The target was ribonuclease Z from Lutibacter sp.

Target sequence (possibly one domain of the protein): MKITKTDNYLLIKPNGGSITEFVEKLIKEEKLIKENNLILDISEKFNTDFLNLNVFLPLNKQHKQNGTSFVIIFNNAFEEDLLDELDIVPTLTEAIDIIEMDNISRDLGF

Starting nanobody, numbered sequentially along the chain: QVQLVETGGGLVQPGGSLRLSCTASGFTLGLYRVTWYRQAPGKQRELVAVITSSGRRKNYTDSVRGRFTISRDNTKNMVYLQMNSLKPEDTAVYYCNVPRLNSWGQGTQVTVSS

Folding the sequences together gives this model.
């Protein structure tokens, strides 16, 4: 997987394999992941099979408990396949906006 | 030219409702998150609500949560603020804003008074 670190988030892209293998690699990088806001861009590497998005729920819960943001870029998602617990957005710009909104809410009560 | 125009303000009794509209011209509003702010006389401008460009995520300040609803119609280049159960402390000039462009409307007055 390809990891791009910024001051505000990690941008992570899968570079091969299944969605399950991608999640397993993310779990192996636990120290890096726990301390950072994450943007996972899965739009280009996986088919439109949305039945597998449940694999991200444990990582989402871990980030909520840590007070960090967890956002998925998936521009092929159908509305009926979206999970209420996950922030699934079509673009990097919107993913960055969610991190900014979460930072404001955590620090300033908005 | 990039412009935001707020409409829908007015005088309303406590417990009443108003719907504010923010109309954009000169750019595609749907590319941007939009924030409603308000400013009461003698007070600092405060955040009220925010909606992401796709409309999938919305946040509210605590004082309006459950009473106000932010929404958007990107096909009409518009963002709305539905204000229910209005209180005298909601009296303010309301502004829509696009933070990434630092673009602001002129504001619309909301007055909640018996």
């Amino acid at each position: 997987m390809k990891i791009t670190k910024t001051d505000n988030y990690l941008l992570i892209k899968p570079n091969g394999g299944s969605i399950t293998e991608f999640v397993e690699k993310l779990i192996k990088e636990e120290k890096l992941i726990k301390e950072n806001n994450l943007i996972l861009d899965i739009s280009e590497k996986f088919n439109t099979d949305f039945l597998n998005l449940n694999v991200f729920l444990p990582l989402n819960k871990q980030h909520k408990q840590n007070g960090t943001s967890f956002v998925i870029i998936f521009n092929n998602a159908f509305e009926e396949d979206l999970l209420d617990e996950l922030d699934i957005v079509p673009t990097l710009t919107e993913a960055i906006d969610i991190i900014e909104m979460d930072n404001i809410s955590r620090d300033l009560g908005f | 030219q990039v412009q935001l125009v707020e409409t829908g303000g007015g005088l309303v009794q406590p417990g009443g409702s108003l719907r504010l509209s923010c109309t954009a011209s000169g750019f595609t509003l749907g590319l941007y998150r939009v924030t409603w702010y308000r400013q009461a006389p003698g007070k600092q401008r405060e955040l009220v609500a925010v909606i992401t460009s796709s409309g999938r995520r919305k946040n509210y300040t605590d004082s309006v949560r459950g009473r106000f609803t932010i929404s958007r119609d990107n096909t009409k280049n518009m963002v709305y603020l539905q204000m229910n159960s209005l209180k005298p402390e909601d009296t303010a000039v309301y502004y829509c804003n696009v933070p990434r462009l630092n673009s602001w409307g002129q504001g619309t007055q909301v007055t909640v008074s018996s």

All structures and effects described here were computed, not measured by experiment.

The Ser54→Asn/Arg57→His variant was built from the starting nanobody and was predicted to be a much weaker binder. Both positions lay in CDR2. Ser54 had hydrogen-bonded to target Glu94 and rested against Pro90, while Arg57 had formed salt bridges with target Asp87 and Asp102. Histidine, shorter and mostly neutral, was a poor substitute for such pairing, but the variant could not be placed reliably and neither replacement could be singled out.

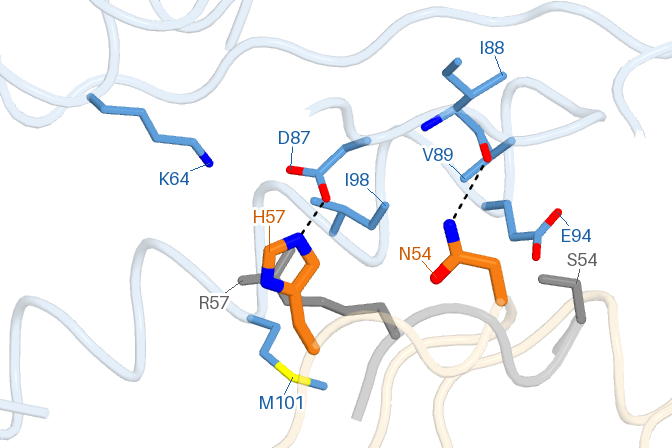
Ser54→Asn/Arg57→His near target Asp87, Glu94 and Ile98, with old side chains gray, new ones orange and target residues blue. Each close-up shows one of several predicted models, with close polar atoms joined by dashes; the description keeps to bonds found in a majority of the models.

With Asn59→Asp/Leu101→Glu, the predicted hold on the target tightened, and this variant became the working design. The contacts did not explain the gain. In CDR2, Asp59 still touched target Met101 but lacked the asparagine's hydrogen bond to Ser105 and its contact with Phe110. Binder position 101, in CDR3, made no lasting contact before or after.

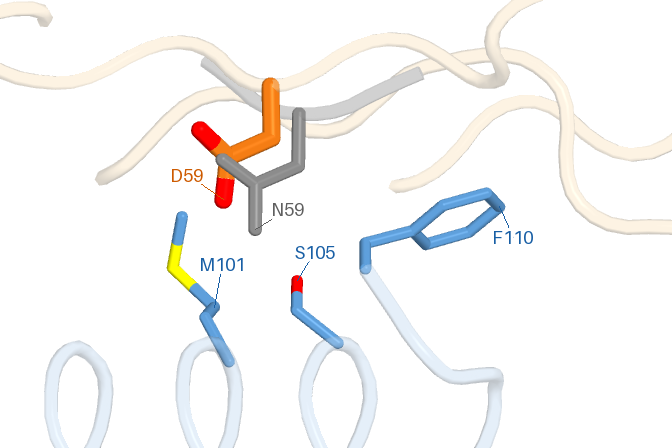
Asn59→Asp with target Met101, Ser105 and Phe110.

The short version for Ser54→Leu: likely much worse binding. No dependable binding mode emerged. Leucine lacked the hydroxyl that had bonded to target Glu94, and its bulk probably crowded the space beside Pro90.

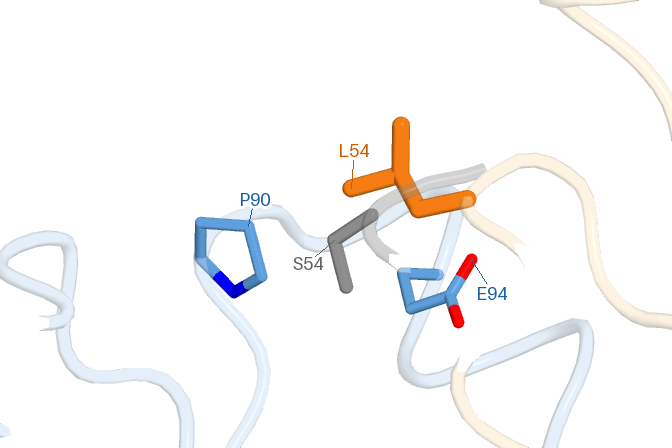
Ser54→Leu with target Pro90 and Glu94.

Computationally, the binder carrying Arg33→Asn/Arg57→Tyr bound far less favorably than the working design. Arg33, in CDR1, had paired with Asp97 and Glu100 on the target helix. Removing it together with Arg57 took two positive charges away from an acidic surface, which may explain why the variant found no convincing position.

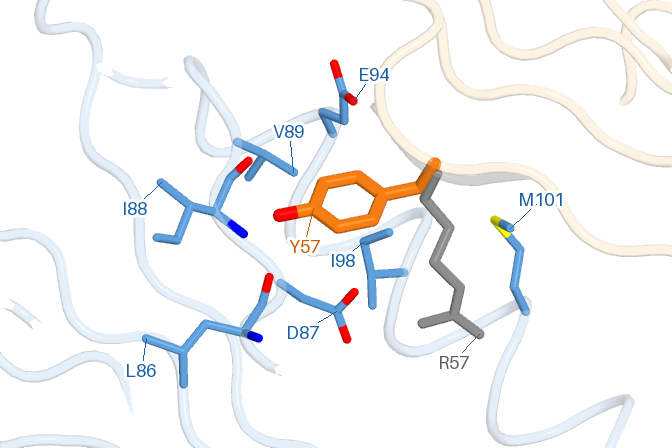
Arg57→Tyr near target Asp87, Ile98 and Met101, overlaid on the earlier design's pose.

The Ser54→His/Arg57→Phe variant was modelled as a far weaker binder than its parent, and its placement was uncertain. Phenylalanine could in principle cover target Ile98 and Met101 as Arg57 had, but could not form salt bridges. Histidine also put a ring where a small serine had met target Glu94.

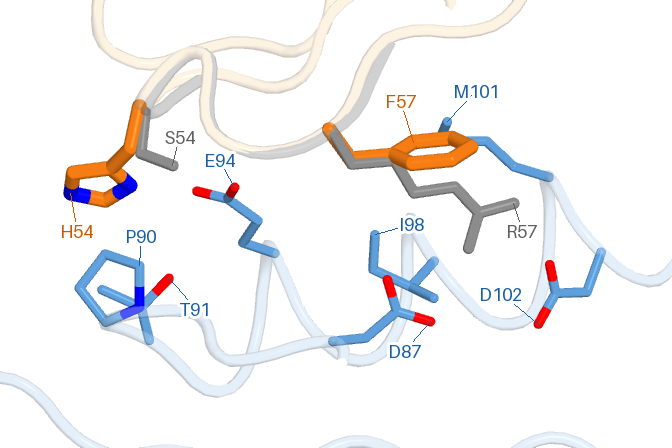
Ser54→His/Arg57→Phe near target Asp87, Pro90, Glu94 and Asp102, overlaid on the earlier design's pose.

With Arg33→Glu/Arg100→His, the computed hold loosened sharply, leaving no trustworthy arrangement. Like Arg33, Arg100 in CDR3 had paired with target Asp97 and Glu100. Those acids lost both partners and would have faced a probably repulsive glutamate.

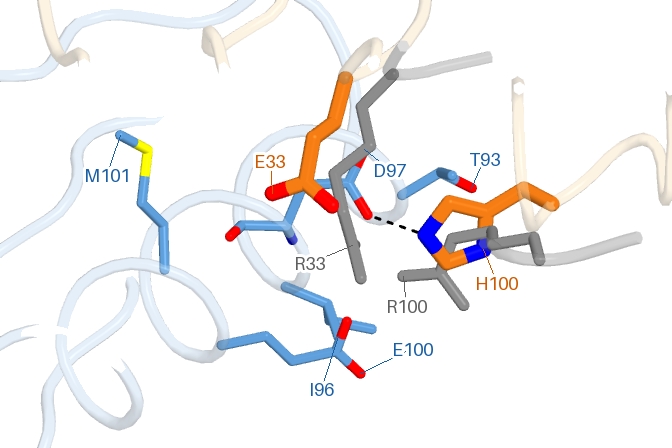
Arg33→Glu/Arg100→His with target Thr93, Asp97 and Glu100.

The short version for Thr52→Tyr/Ser53→Asn/Arg100→Tyr: much worse predicted binding. The nanobody docked differently. Thr52 and Ser53, both in CDR2, had hydrogen-bonded to target Glu94, whereas their replacements lay against Asp84 and Leu83, respectively. Tyr100 touched target Glu94, and the arginine's salt bridges were gone.

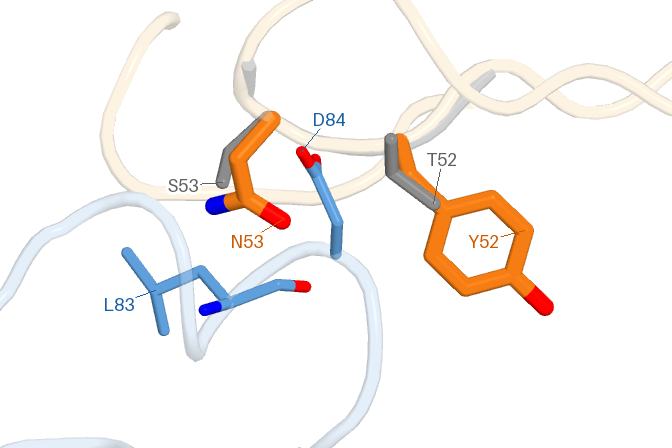
Thr52→Tyr/Ser53→Asn with target Leu83 and Asp84, the old binder overlaid on the new pose.

In the calculations, the binder carrying Gly30→Ser/Arg33→Tyr/Ser54→Gly bound more favorably than the working design and succeeded it. Tyr33 gave up the salt bridges but lay across target Asp97, Glu100, Met101 and Ile104, hydrogen-bonding to Glu100. A ring with a hydroxyl plausibly suited this partly polar, partly hydrophobic patch. Gly54 only brushed target Glu94, and Ser53 switched its hydrogen bonding from Glu94 to Asp97. Ser30, in CDR1, made no stable contact. No single replacement could be credited.

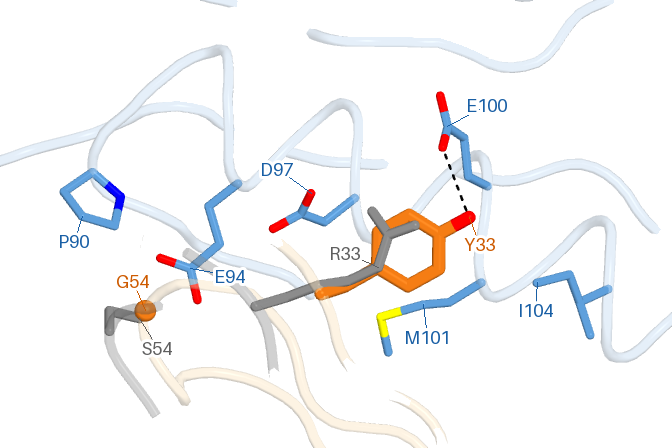
Arg33→Tyr/Ser54→Gly with target Glu94, Asp97, Glu100, Met101 and Ile104.

The Val50→Met variant, built on that design, was the stronger binder in prediction and was carried forward. In CDR2, valine had touched only target Met101, while the longer, flexible methionine also reached Ile104. Binder Pro99 gained contact with Ile104 too, suggesting fuller burial of this hydrophobic patch.

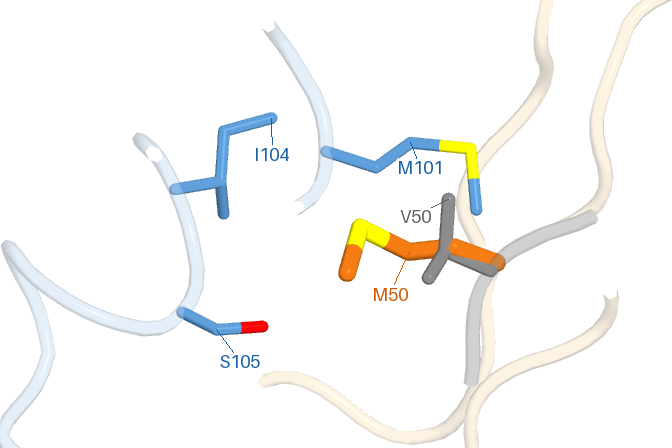
Val50→Met with target Met101, Ile104 and Ser105.

With Thr52→Gly/Gly54→Thr/Arg56→Lys, the modelled hold loosened greatly. In the working design, Thr52 and the backbones of Gly54 and Arg56 had all hydrogen-bonded to target Glu94, and Arg56 also to the Ile88 backbone. Gly52 and Thr54 merely grazed the target, and Lys56 bonded to its Leu83 backbone instead. Ser53 returned from Asp97 to Glu94, apparently too little to compensate.

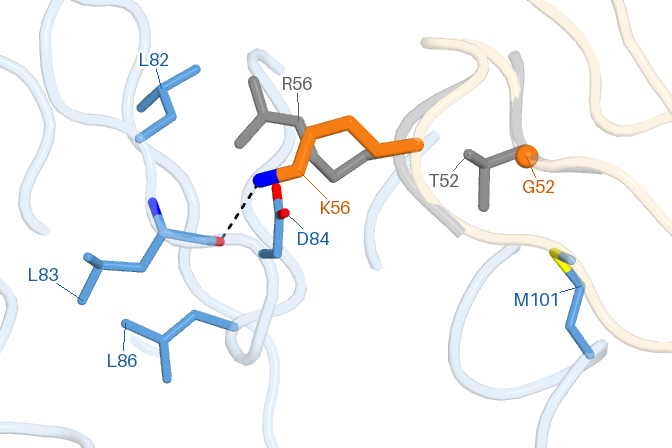
Thr52→Gly/Arg56→Lys with target Leu83 and Met101, the old binder overlaid on the new pose.

The short version for Arg57→Gly: likely worse binding. The salt bridges to target Asp87 and Asp102 disappeared, as did the bond from binder Arg56 to target Ile88. Glycine made only faint contacts. This lone replacement suggested that the arginine mattered in its own right.

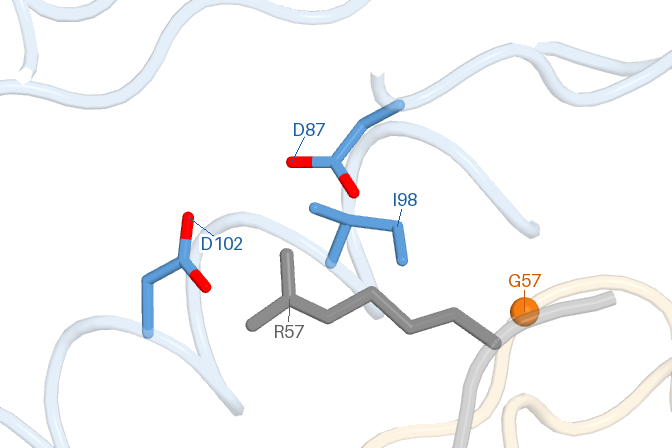
Arg57→Gly with target Asp87, Ile98 and Asp102.

Computationally, the binder carrying Met50→Val/Thr52→Phe compared very unfavorably with the working design. Phe52 lost the threonine's bond to target Glu94 and settled on Met101 and Ile104, while Val50 moved to Leu108 and Phe110. The nanobody had slid along the target, separating Tyr33 from Asp97 and Glu100.

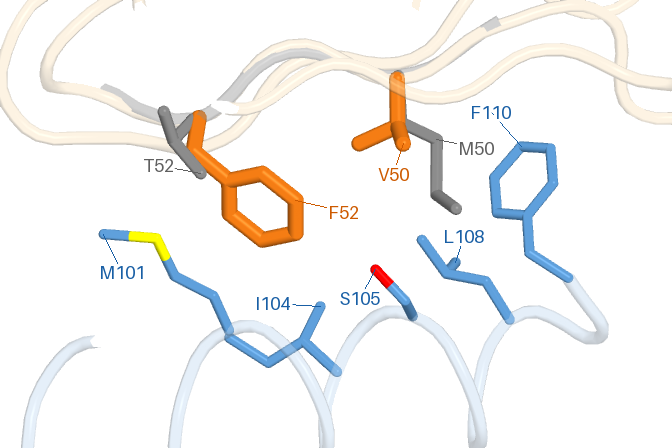
Met50→Val/Thr52→Phe with target Met101, Ile104, Leu108 and Phe110, the old binder overlaid on the new pose.

The Tyr33→Met/Met50→Val/Thr52→Phe variant was also expected to be a much weaker binder. Met33 could not hydrogen-bond to target Glu100 as tyrosine had, and neither it nor Val50 reached Ile104. Phe52 covered target Asp97, Ile98 and Met101, but this packing apparently did not make up for the lost polar contacts, including its own to Glu94.

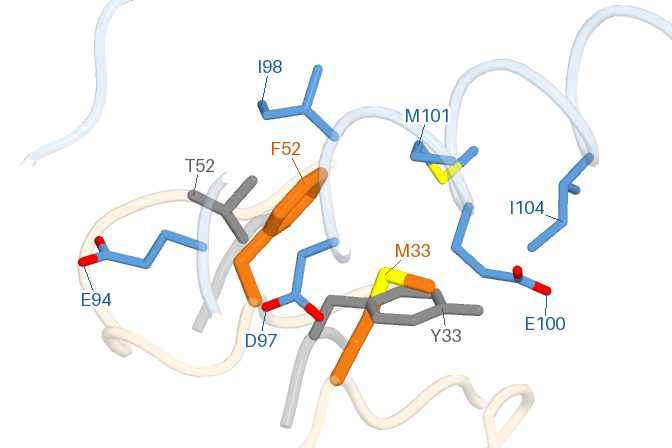
Tyr33→Met/Thr52→Phe with target Glu94, Asp97, Glu100, Met101 and Ile104.

With Met50→Phe/Gly54→Asn/Arg56→Met, the predicted hold slackened considerably. Phe50 kept target Met101 but missed Ile104. Asn54 and Met56 lost their predecessors' hydrogen bonds and only skimmed the target, and binder Gly55 lost its backbone bond to Glu94 as well.

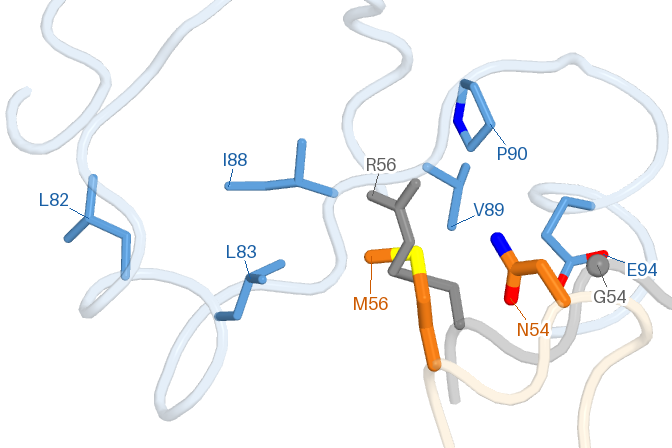
Gly54→Asn/Arg56→Met with target Ile88, Val89, Pro90 and Glu94.

The short version for Met50→Val/Ser53→Ala/Arg57→Gln: probably far worse binding, with no credible docked structure. The replacements removed the reach to target Ile104, the hydroxyl bonded to Asp97 and the charge paired with Asp87 and Asp102. Their separate effects could not be resolved.

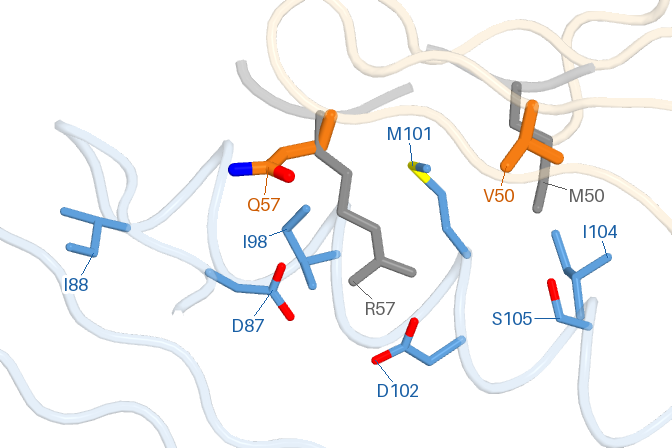
Met50→Val/Arg57→Gln with target Asp87, Met101, Asp102 and Ile104.

As modelled, the binder carrying Tyr33→Trp/Met50→Phe/Gly54→Asn bound much less favorably than the working design. Trp33 kept most of the tyrosine's packing but lost target Glu100, and Phe50 exchanged Ile104 for Phe110. Asn54 scarcely met the target, and Thr52 left Glu94. The three larger side chains may together have caused the accompanying shift in position.

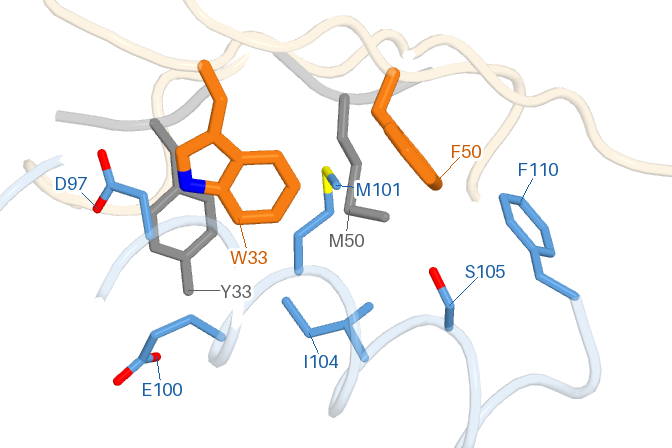
Tyr33→Trp/Met50→Phe with target Asp97, Glu100, Met101, Ile104 and Phe110.

The best design overall carried Gly30→Ser/Arg33→Tyr/Val50→Met/Ser54→Gly/Asn59→Asp/Leu101→Glu. It had a confidently modelled interface and was predicted to bind far better than the starting nanobody.

Final sequence: QVQLVETGGGLVQPGGSLRLSCTASGFTLSLYYVTWYRQAPGKQRELVAMITSGGRRKDYTDSVRGRFTISRDNTKNMVYLQMNSLKPEDTAVYYCNVPRENSWGQGTQVTVSS

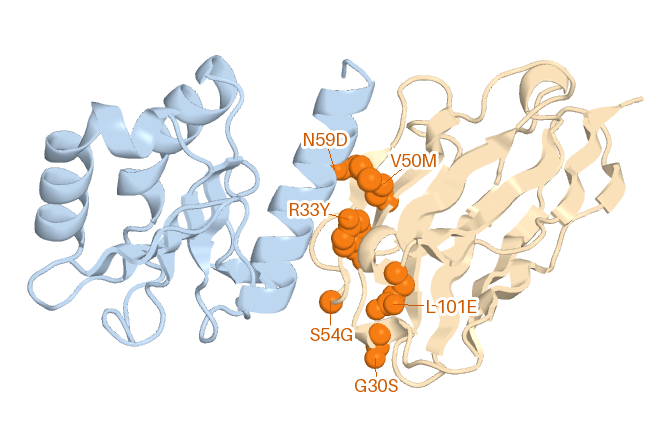
The final complex, with the target pale blue, the binder pale orange and side chains that differ from the start as orange spheres.

Against this target, the predictions favored a binder that paired with the acidic residues while covering the hydrophobic patch beside them. Arg57 supplied positive charge for target Asp87 and Asp102, and Arg100 did so for Asp97 and Glu100, although Arg100 was never replaced alone. Flexible, hydrophobic Met50 and aromatic Tyr33 covered target Met101 and Ile104, with the tyrosine hydroxyl bonding to Glu100.

In CDR2, the favored arrangement had small hydroxyl residues at 52 and 53 for target Glu94 and Asp97. Glycines at 54 and 55 offered their backbones to Glu94, and Arg56 bonded to the target's Ile88 backbone. Binder Asp59 was retained but lay near the like charge of target Asp102, so its own value remained uncertain. The predictions argued against anything larger than serine at 54, aromatic rings at 52 and loss of the arginines at 56, 57 and 100, though much of that evidence came from combined replacements.